The target is hydrogenase 1 maturation protease from Peptococcaceae.

Target sequence: MSVATHPKTLILGVGNELLQDEGLGIHAARLLTRYDLPPNVEVIEAGTAGPQLLSLIEGVQHLIVLDCIDAEAEPGAIFHFKPADLGAFPQGYMASIHDVGLLEVLQIADLLGREPDTDIFAMQPAVIDWGLAPSPEIQAKLPDFTDRVYSELTPQLGSNQP

Starting minibinder sequence: NNDDEFDAIDFRILSKIFAIVGNYFERLVAMAERRGEDTPEAVEAALASSIEMLSIALENYAAYMPRRKARERAERERRQ

Predicted starting complex, target first:
Amino acid sequence: MSVATHPKTLILGVGNELLQDEGLGIHAARLLTRYDLPPNVEVIEAGTAGPQLLSLIEGVQHLIVLDCIDAEAEPGAIFHFKPADLGAFPQGYMASIHDVGLLEVLQIADLLGREPDTDIFAMQPAVIDWGLAPSPEIQAKLPDFTDRVYSELTPQLGSNQP
Amino acid sequence: NNDDEFDAIDFRILSKIFAIVGNYFERLVAMAERRGEDTPEAVEAALASSIEMLSIALENYAAYMPRRKARERAERERRQ
């Protein structure tokens, strides 16, 4: 549990691991656990855990969501946006965020006076088909994605680590 | 103390929570229909998920309610 002088950041990987690159947000979250993360950062593989998100974000000041986006871009293209920007996209672009009910959870959190500042990072998949591992193309690009997410964390701790 | 009792603001917030959960249920069913997966089992799963979200939201609101009332009372005292 975070104290007021150490604001809690939660990184949530969402998606469907059974469909190769549709699970890339979960694979990215898993990869991030191997990084030297600031002590106020927690990483959770949320999968499709819709209702539980409301409990998971309790006490969270900064929420980072990792997902797959089919924006008809080049495989591995990285996108960064806010929940308010989701209205500019067709819902099918980021099906996992809508399936888990992120927007509804954030609306409820707002009513309770505890809505986190939320950032969404997403990557364009190469293959969505049965399989438990990302396609080789996306697997090779996951470190670029996680490095991009990690750079968002470093200003929070004074990134001059030895 | 009175911070544990429901007031008119509580009813308005609870009404919004029910509406948000209702929208969630409708979205889950609509997505199943788009995928051609709108079986009775899928509707039951969407309902179960929505009931769970409501239950968690209500538990969270019960903890929030006395804090909201204490904050509002303190704010009224500062404005006097």
């Amino acid at each position: 549990m975070s104290v007021a002088t150490h604001p809690k950041t939660l990184i949530l990987g969402v998606g469907n691991e059974l469909l190769q690159d549709e699970g890339l947000g979960i694979h990215a979250a898993r990869l991030l656990t191997r990084y030297d993360l600031p002590p106020n950062v927690e990483v959770i593989e949320a999968g499709t855990a819709g209702p539980q998100l409301l409990s998971l974000i309790e006490g969270v000041q900064h929420l980072i969501v990792l997902d797959c986006i089919d924006a008809e871009a080049e495989p591995g293209a990285i996108f960064h946006f806010k929940p308010a920007d989701l209205g500019a996209f067709p819902q099918g672009y980021m099906a996992s965020i809508h399936d888990v009910g992120l927007l509804e959870v954030l609306q409820i959190a707002d009513l309770l006076g505890r809505e986190p500042d939320t950032d969404i990072f997403a990557m364009q998949p190469a293959v969505i088909d049965w399989g438990l591992a990302p396609s080789p193309e996306i697997q090779a690009k996951l470190p670029d994605f996680t490095d991009r997410v990690y750079s968002e964390l470093t200003p929070q701790l004074g990134s001059n680590q030895p | 103390n009175n911070d544990d009792e429901f007031d008119a603001i509580d009813f308005r917030i609870l009404s919004k929570i029910f509406a948000i959960v209702g929208n969630y249920f409708e979205r889950l069913v609509a997505m199943a229909e788009r995928r051609g997966e709108d079986t009775p089992e899928a509707v039951e799963a969407a309902l179960a998920s929505s009931i769970e979200m409501l239950s968690i939201a209500l538990e969270n609101y019960a903890a929030y309610m006395p804090r909201r009332k204490a904050r509002e009372r303190a704010e009224r005292e500062r404005r006097q």

All structures and outcomes here are computed rather than measured, reflecting how a structure prediction model rates each variant's interface.

What happens when the binder's Ile20, on helix 1, is changed to Leu?

Result: The variant scores below the starting design, which remains the incumbent. Ile20 rests against the target's Glu104, Gln107 and Ile108. Leucine keeps the last two but loses Glu104, and the binder's Met53 also loses its contact with Ile108. The two side chains are isomers, so the cost probably comes from shape.

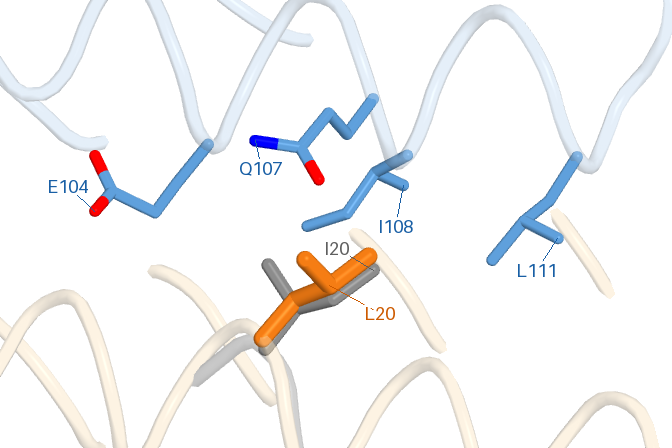
Ile20 to Leu, with the old side chain in gray, the new one in orange, and target residues Glu104, Gln107, Ile108 and Leu111 in blue. The close-ups each come from a single predicted structure, whose polar contacts are dashed; a bond that most other predictions lack is treated as absent in the text.

On the binder's helix 2, how does Ala57 to Leu fare?

Result: The modelled interface deteriorates sharply, and the change is dropped. Alanine's lone methyl group sits against the target's Ile108. With leucine, the model cannot place the binder reliably, so there are no new contacts to interpret. A plausible inference is that the longer side chain does not fit.

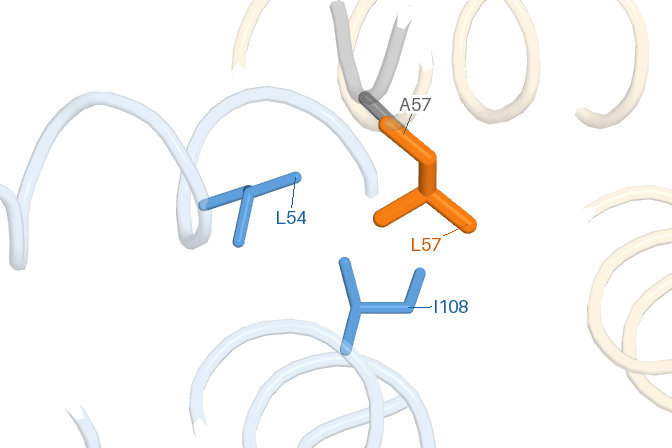
Ala57 to Leu, superimposed on the earlier design's pose, with target residues Leu54 and Ile108.

What does one extra methylene do, in the change of Asn60 to Gln on helix 2?

Result: This variant outperforms the incumbent in silico and takes its place. Asn60 makes a hydrogen bond to the target's Arg114, whereas Gln60 bonds to the backbone of the target's Leu54 and lies against Glu58. The added reach seems to bring the same amide group to a better-placed partner.

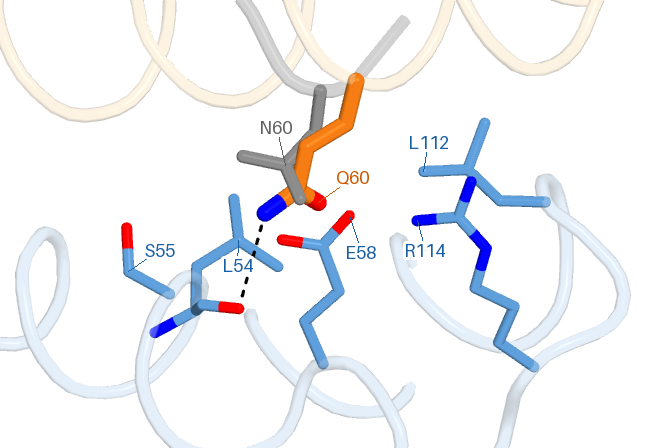
Asn60 to Gln, with target residues Leu54, Ser55, Glu58, Leu112 and Arg114.

With Gln60 carried forward, what comes of changing the binder's Ile20 to Val?

Result: The two designs score about level, and Ile20 stays. Valine meets the same three target residues, Glu104, Gln107 and Ile108. Like isoleucine, and unlike leucine, it branches at the beta carbon, which suggests that bulk near the backbone matters more here than length.

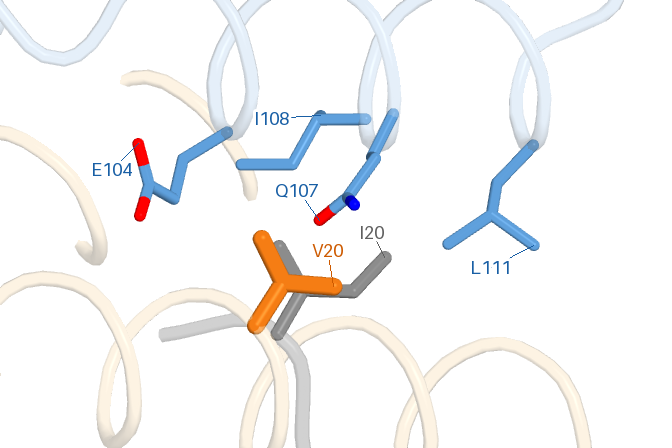
Ile20 to Val, beside the target's Glu104, Gln107, Ile108 and Leu111.

Farther along helix 2, how does the design respond to Arg67 to Lys?

Result: The modelled interface is essentially unchanged, so the incumbent keeps Arg67. Neither side chain makes a lasting contact with the target, and both are positively charged, so the swap probably has little to disturb.

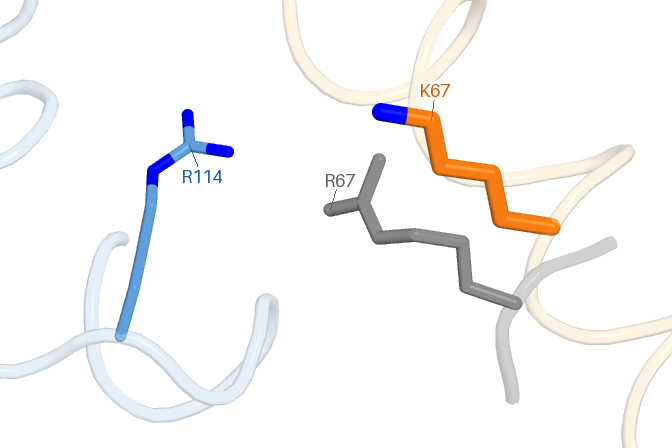
Arg67 to Lys, shown with the target's Arg114.

Where does a round that changes the binder's Ala57 to Trp come out?

Result: It scores far below the incumbent and is discarded. Where alanine gives a defined contact with the target's Ile108, tryptophan leaves the model unsure how the proteins meet. A large ring can bury a lot of surface, but only if it has room, and this outcome, like leucine's, points to a tight space.

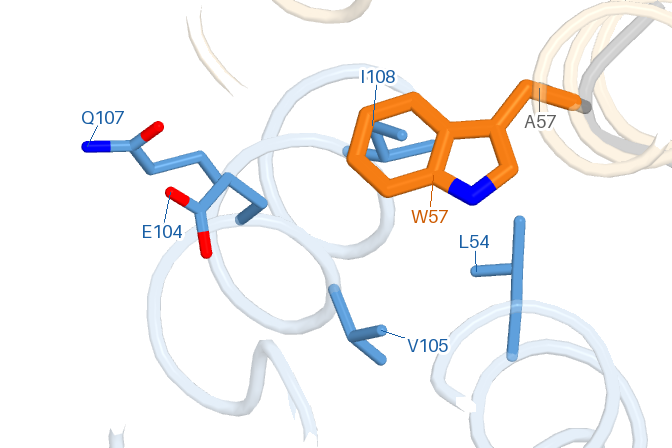
Ala57 to Trp, overlaid on the earlier design's pose, with target residues Leu54, Glu104, Val105, Gln107 and Ile108.

Back on helix 1, what is the effect of Arg27 to Phe?

Result: The variant underperforms in silico by a wide margin, and Arg27 is retained. Arginine forms a salt bridge with the target's Glu104, lies along His98 and donates a hydrogen bond to that histidine's backbone. Phenylalanine keeps only the packing against His98, and the binder's Met31 also loses touch with the target's Asp99. The missing polar interactions are a likely part of the cost.

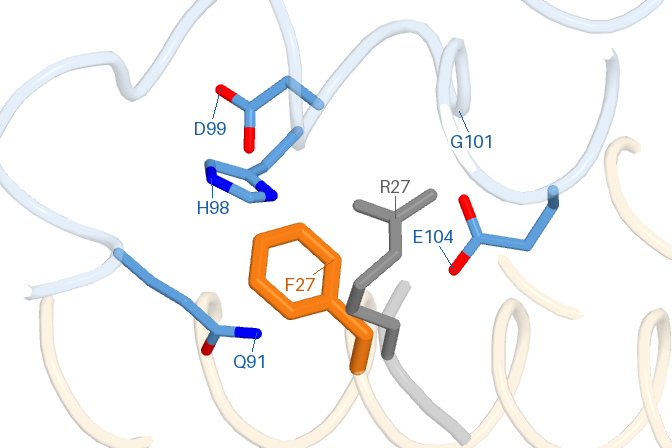
Arg27 to Phe, among target residues Gln91, His98, Asp99, Gly101 and Glu104.

How about Met53 to Tyr, on the binder's helix 2?

Result: The design falls far below the incumbent, which keeps Met53. Methionine touches both Pro51 and Ile108 of the target, while the tyrosine variant has no dependable predicted placement. A flexible chain may settle between those residues where a rigid ring with a polar tip cannot, though one substitution cannot separate size from polarity.

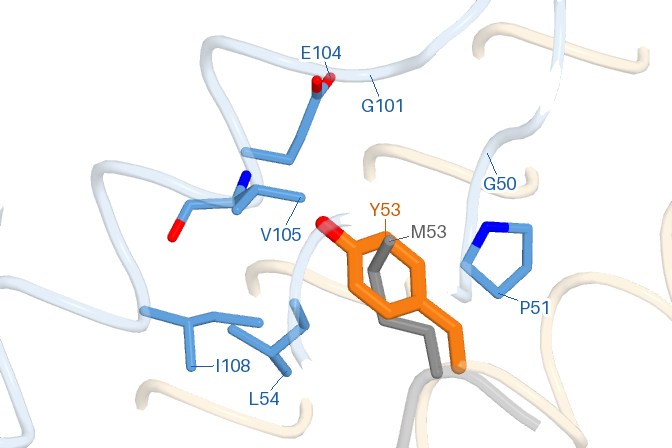
Met53 to Tyr, with target residues including Pro51, Leu54, Val105 and Ile108.

What follows from changing Tyr64 to Ala on the same helix?

Result: The modelled interface deteriorates, so Tyr64 remains. Its ring leans on the target's Leu112, whereas alanine only grazes Leu112 and the target's Met1. This position apparently needs enough reach to cover the leucine's nonpolar surface.

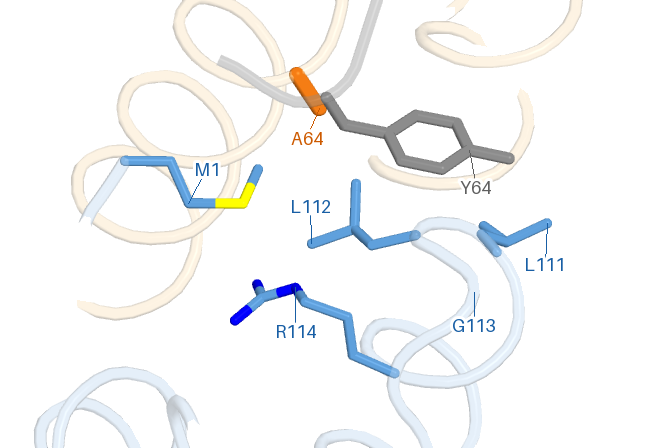
Tyr64 to Ala, with the target's Met1, Leu111, Leu112, Gly113 and Arg114.

How does the binder do with Ala57 to Val?

Result: It scores about the same as the incumbent, and Ala57 is kept. Valine preserves the contact with the target's Ile108. The space therefore seems able to take a compact branched side chain, though not leucine or tryptophan, and the extra carbons bring no clear gain.

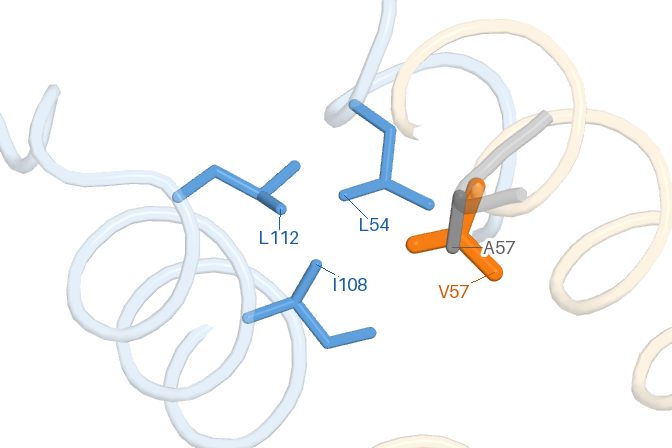
Ala57 to Val, near target residues Leu54, Ile108 and Leu112.

What would you expect from Val21 to Leu, on the binder's helix 1?

Result: The variant underperforms in silico and is set aside. Val21 only brushes the target's Ile108. Leucine makes fuller contact with it, and the binder's Met53 gains a contact with the target's Val105. These contacts do not explain the decline, a reminder that more packing need not mean stronger predicted binding.

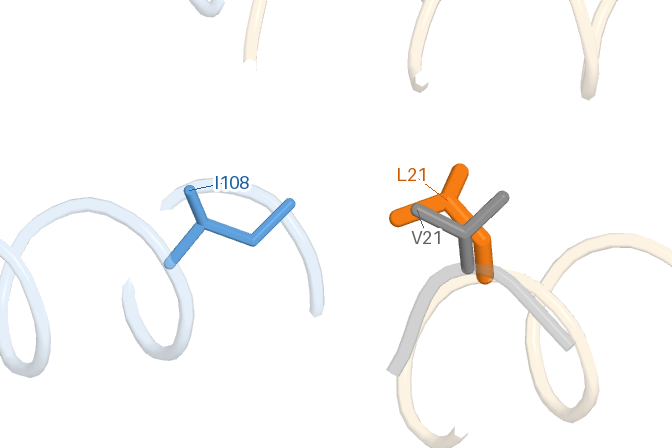
Val21 to Leu, shown with the target's Ile108.

On helix 2, what does removing a hydroxyl do, in Tyr61 to Phe?

Result: The modelled interface improves, and this design, carrying both Gln60 and Phe61, becomes the incumbent. Either ring sits against the target's Leu112, so the contacts alone do not account for the gain. One possibility is that a wholly nonpolar ring suits this patch, since a hydroxyl is costly to shield from water without a hydrogen-bond partner.

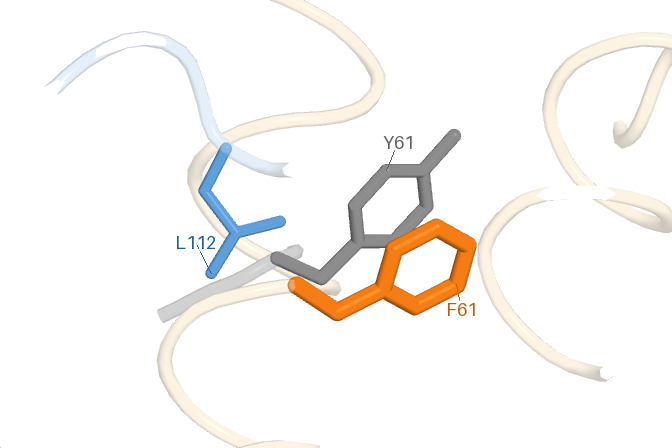
Tyr61 to Phe, beside the target's Leu112.

Starting from that design, how does the binder's Arg27 to Met compare?

Result: It scores below the incumbent and is not adopted. Methionine still lies along the target's His98 but cannot form the salt bridge to Glu104. Elsewhere, the binder's Tyr24 gains a hydrogen bond to the backbone of the target's Asp99, and the binder's Met31 reaches the target's Ala95. These additions do not appear to make up for the lost charge pair.

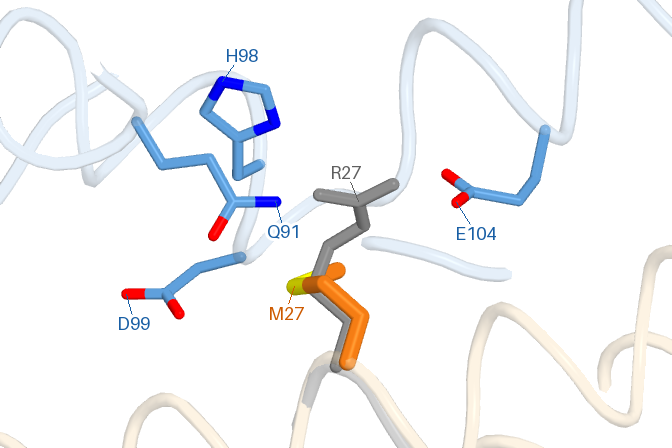
Arg27 to Met, with target residues Gln91, His98, Asp99 and Glu104.

What happens in a round that takes the binder's Ala57 to Ser?

Result: The variant underperforms in silico, leaving Ala57 in place. Serine contacts the target's Ile108 just as alanine does. Because the larger valine is tolerated, size is an unlikely cause, and the more plausible one is a polar hydroxyl pressed against a hydrocarbon side chain.

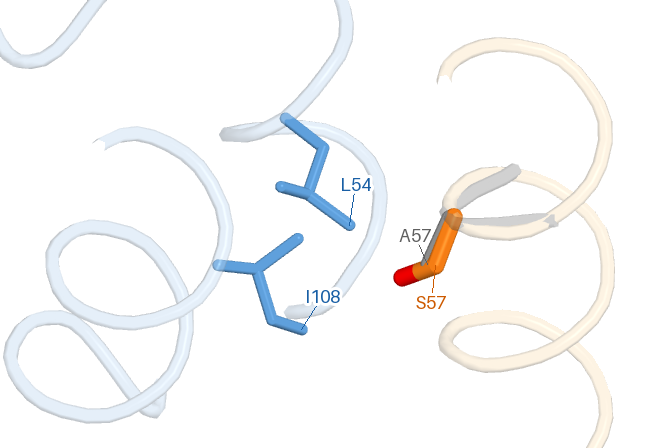
Ala57 to Ser, near the target's Leu54 and Ile108.

How does Arg27 to Ile turn out on the binder's helix 1?

Result: The modelled interface deteriorates, and the incumbent stands. Isoleucine makes only glancing contact with the target's His98 and Glu104, and the salt bridge is gone. Binder neighbours gain contacts with the target: Asn23 hydrogen-bonds to Glu104, Tyr24 bonds to the Asp99 backbone, and Met31 meets Ala95. Still, all three uncharged replacements for Arg27 lose ground, which supports the inference that its pairing with Glu104 matters.

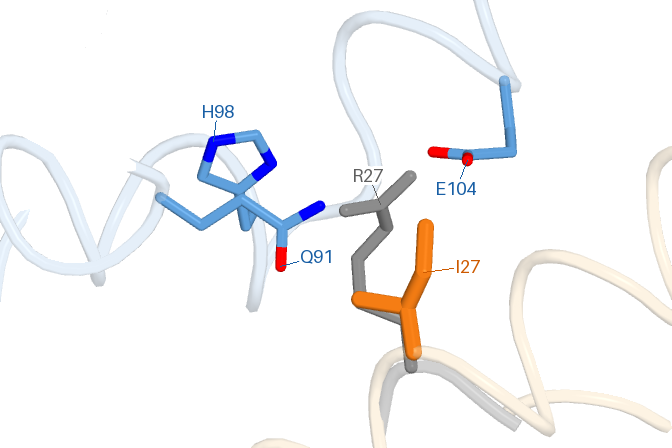
Arg27 to Ile, with target residues Gln91, His98 and Glu104.

The best design overall carries two changes, Asn60 to Gln and Tyr61 to Phe. It scores far above the starting design, and its interface is predicted with confidence. In this model, Gln60 hydrogen-bonds to the target's Arg114 as well as to the Leu54 backbone.

Final sequence: NNDDEFDAIDFRILSKIFAIVGNYFERLVAMAERRGEDTPEAVEAALASSIEMLSIALEQFAAYMPRRKARERAERERRQ

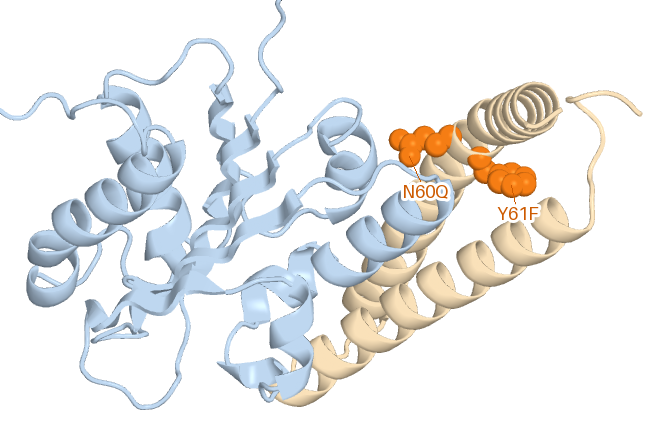
The whole final complex, with the target in pale blue, the binder in pale orange, and the changed side chains Gln60 and Phe61 as orange spheres.

So what does this target want from a binder? The predictions favor two helices that fit closely around the target's Ile108, using a beta-branched residue at binder position 20, a flexible methionine at 53, and a small nonpolar residue, alanine or valine, at 57. Against the target's Leu112 they favor aromatic rings, with phenylalanine preferred to tyrosine at 61 and tyrosine to alanine at 64.

Around that nonpolar centre, they favor polar side chains with reach: Arg27 for the target's Glu104, and Gln60 for its Leu54 backbone and Arg114. The binder's Lys16, Tyr24, Met31, Arg35, Glu52 and Ile56 also line the modelled interface, though their preferences are untested. The predictions argue against large side chains or serine at 57, tyrosine at 53, leucine at 20 or 21, and trading the charge at 27 for a hydrophobic group.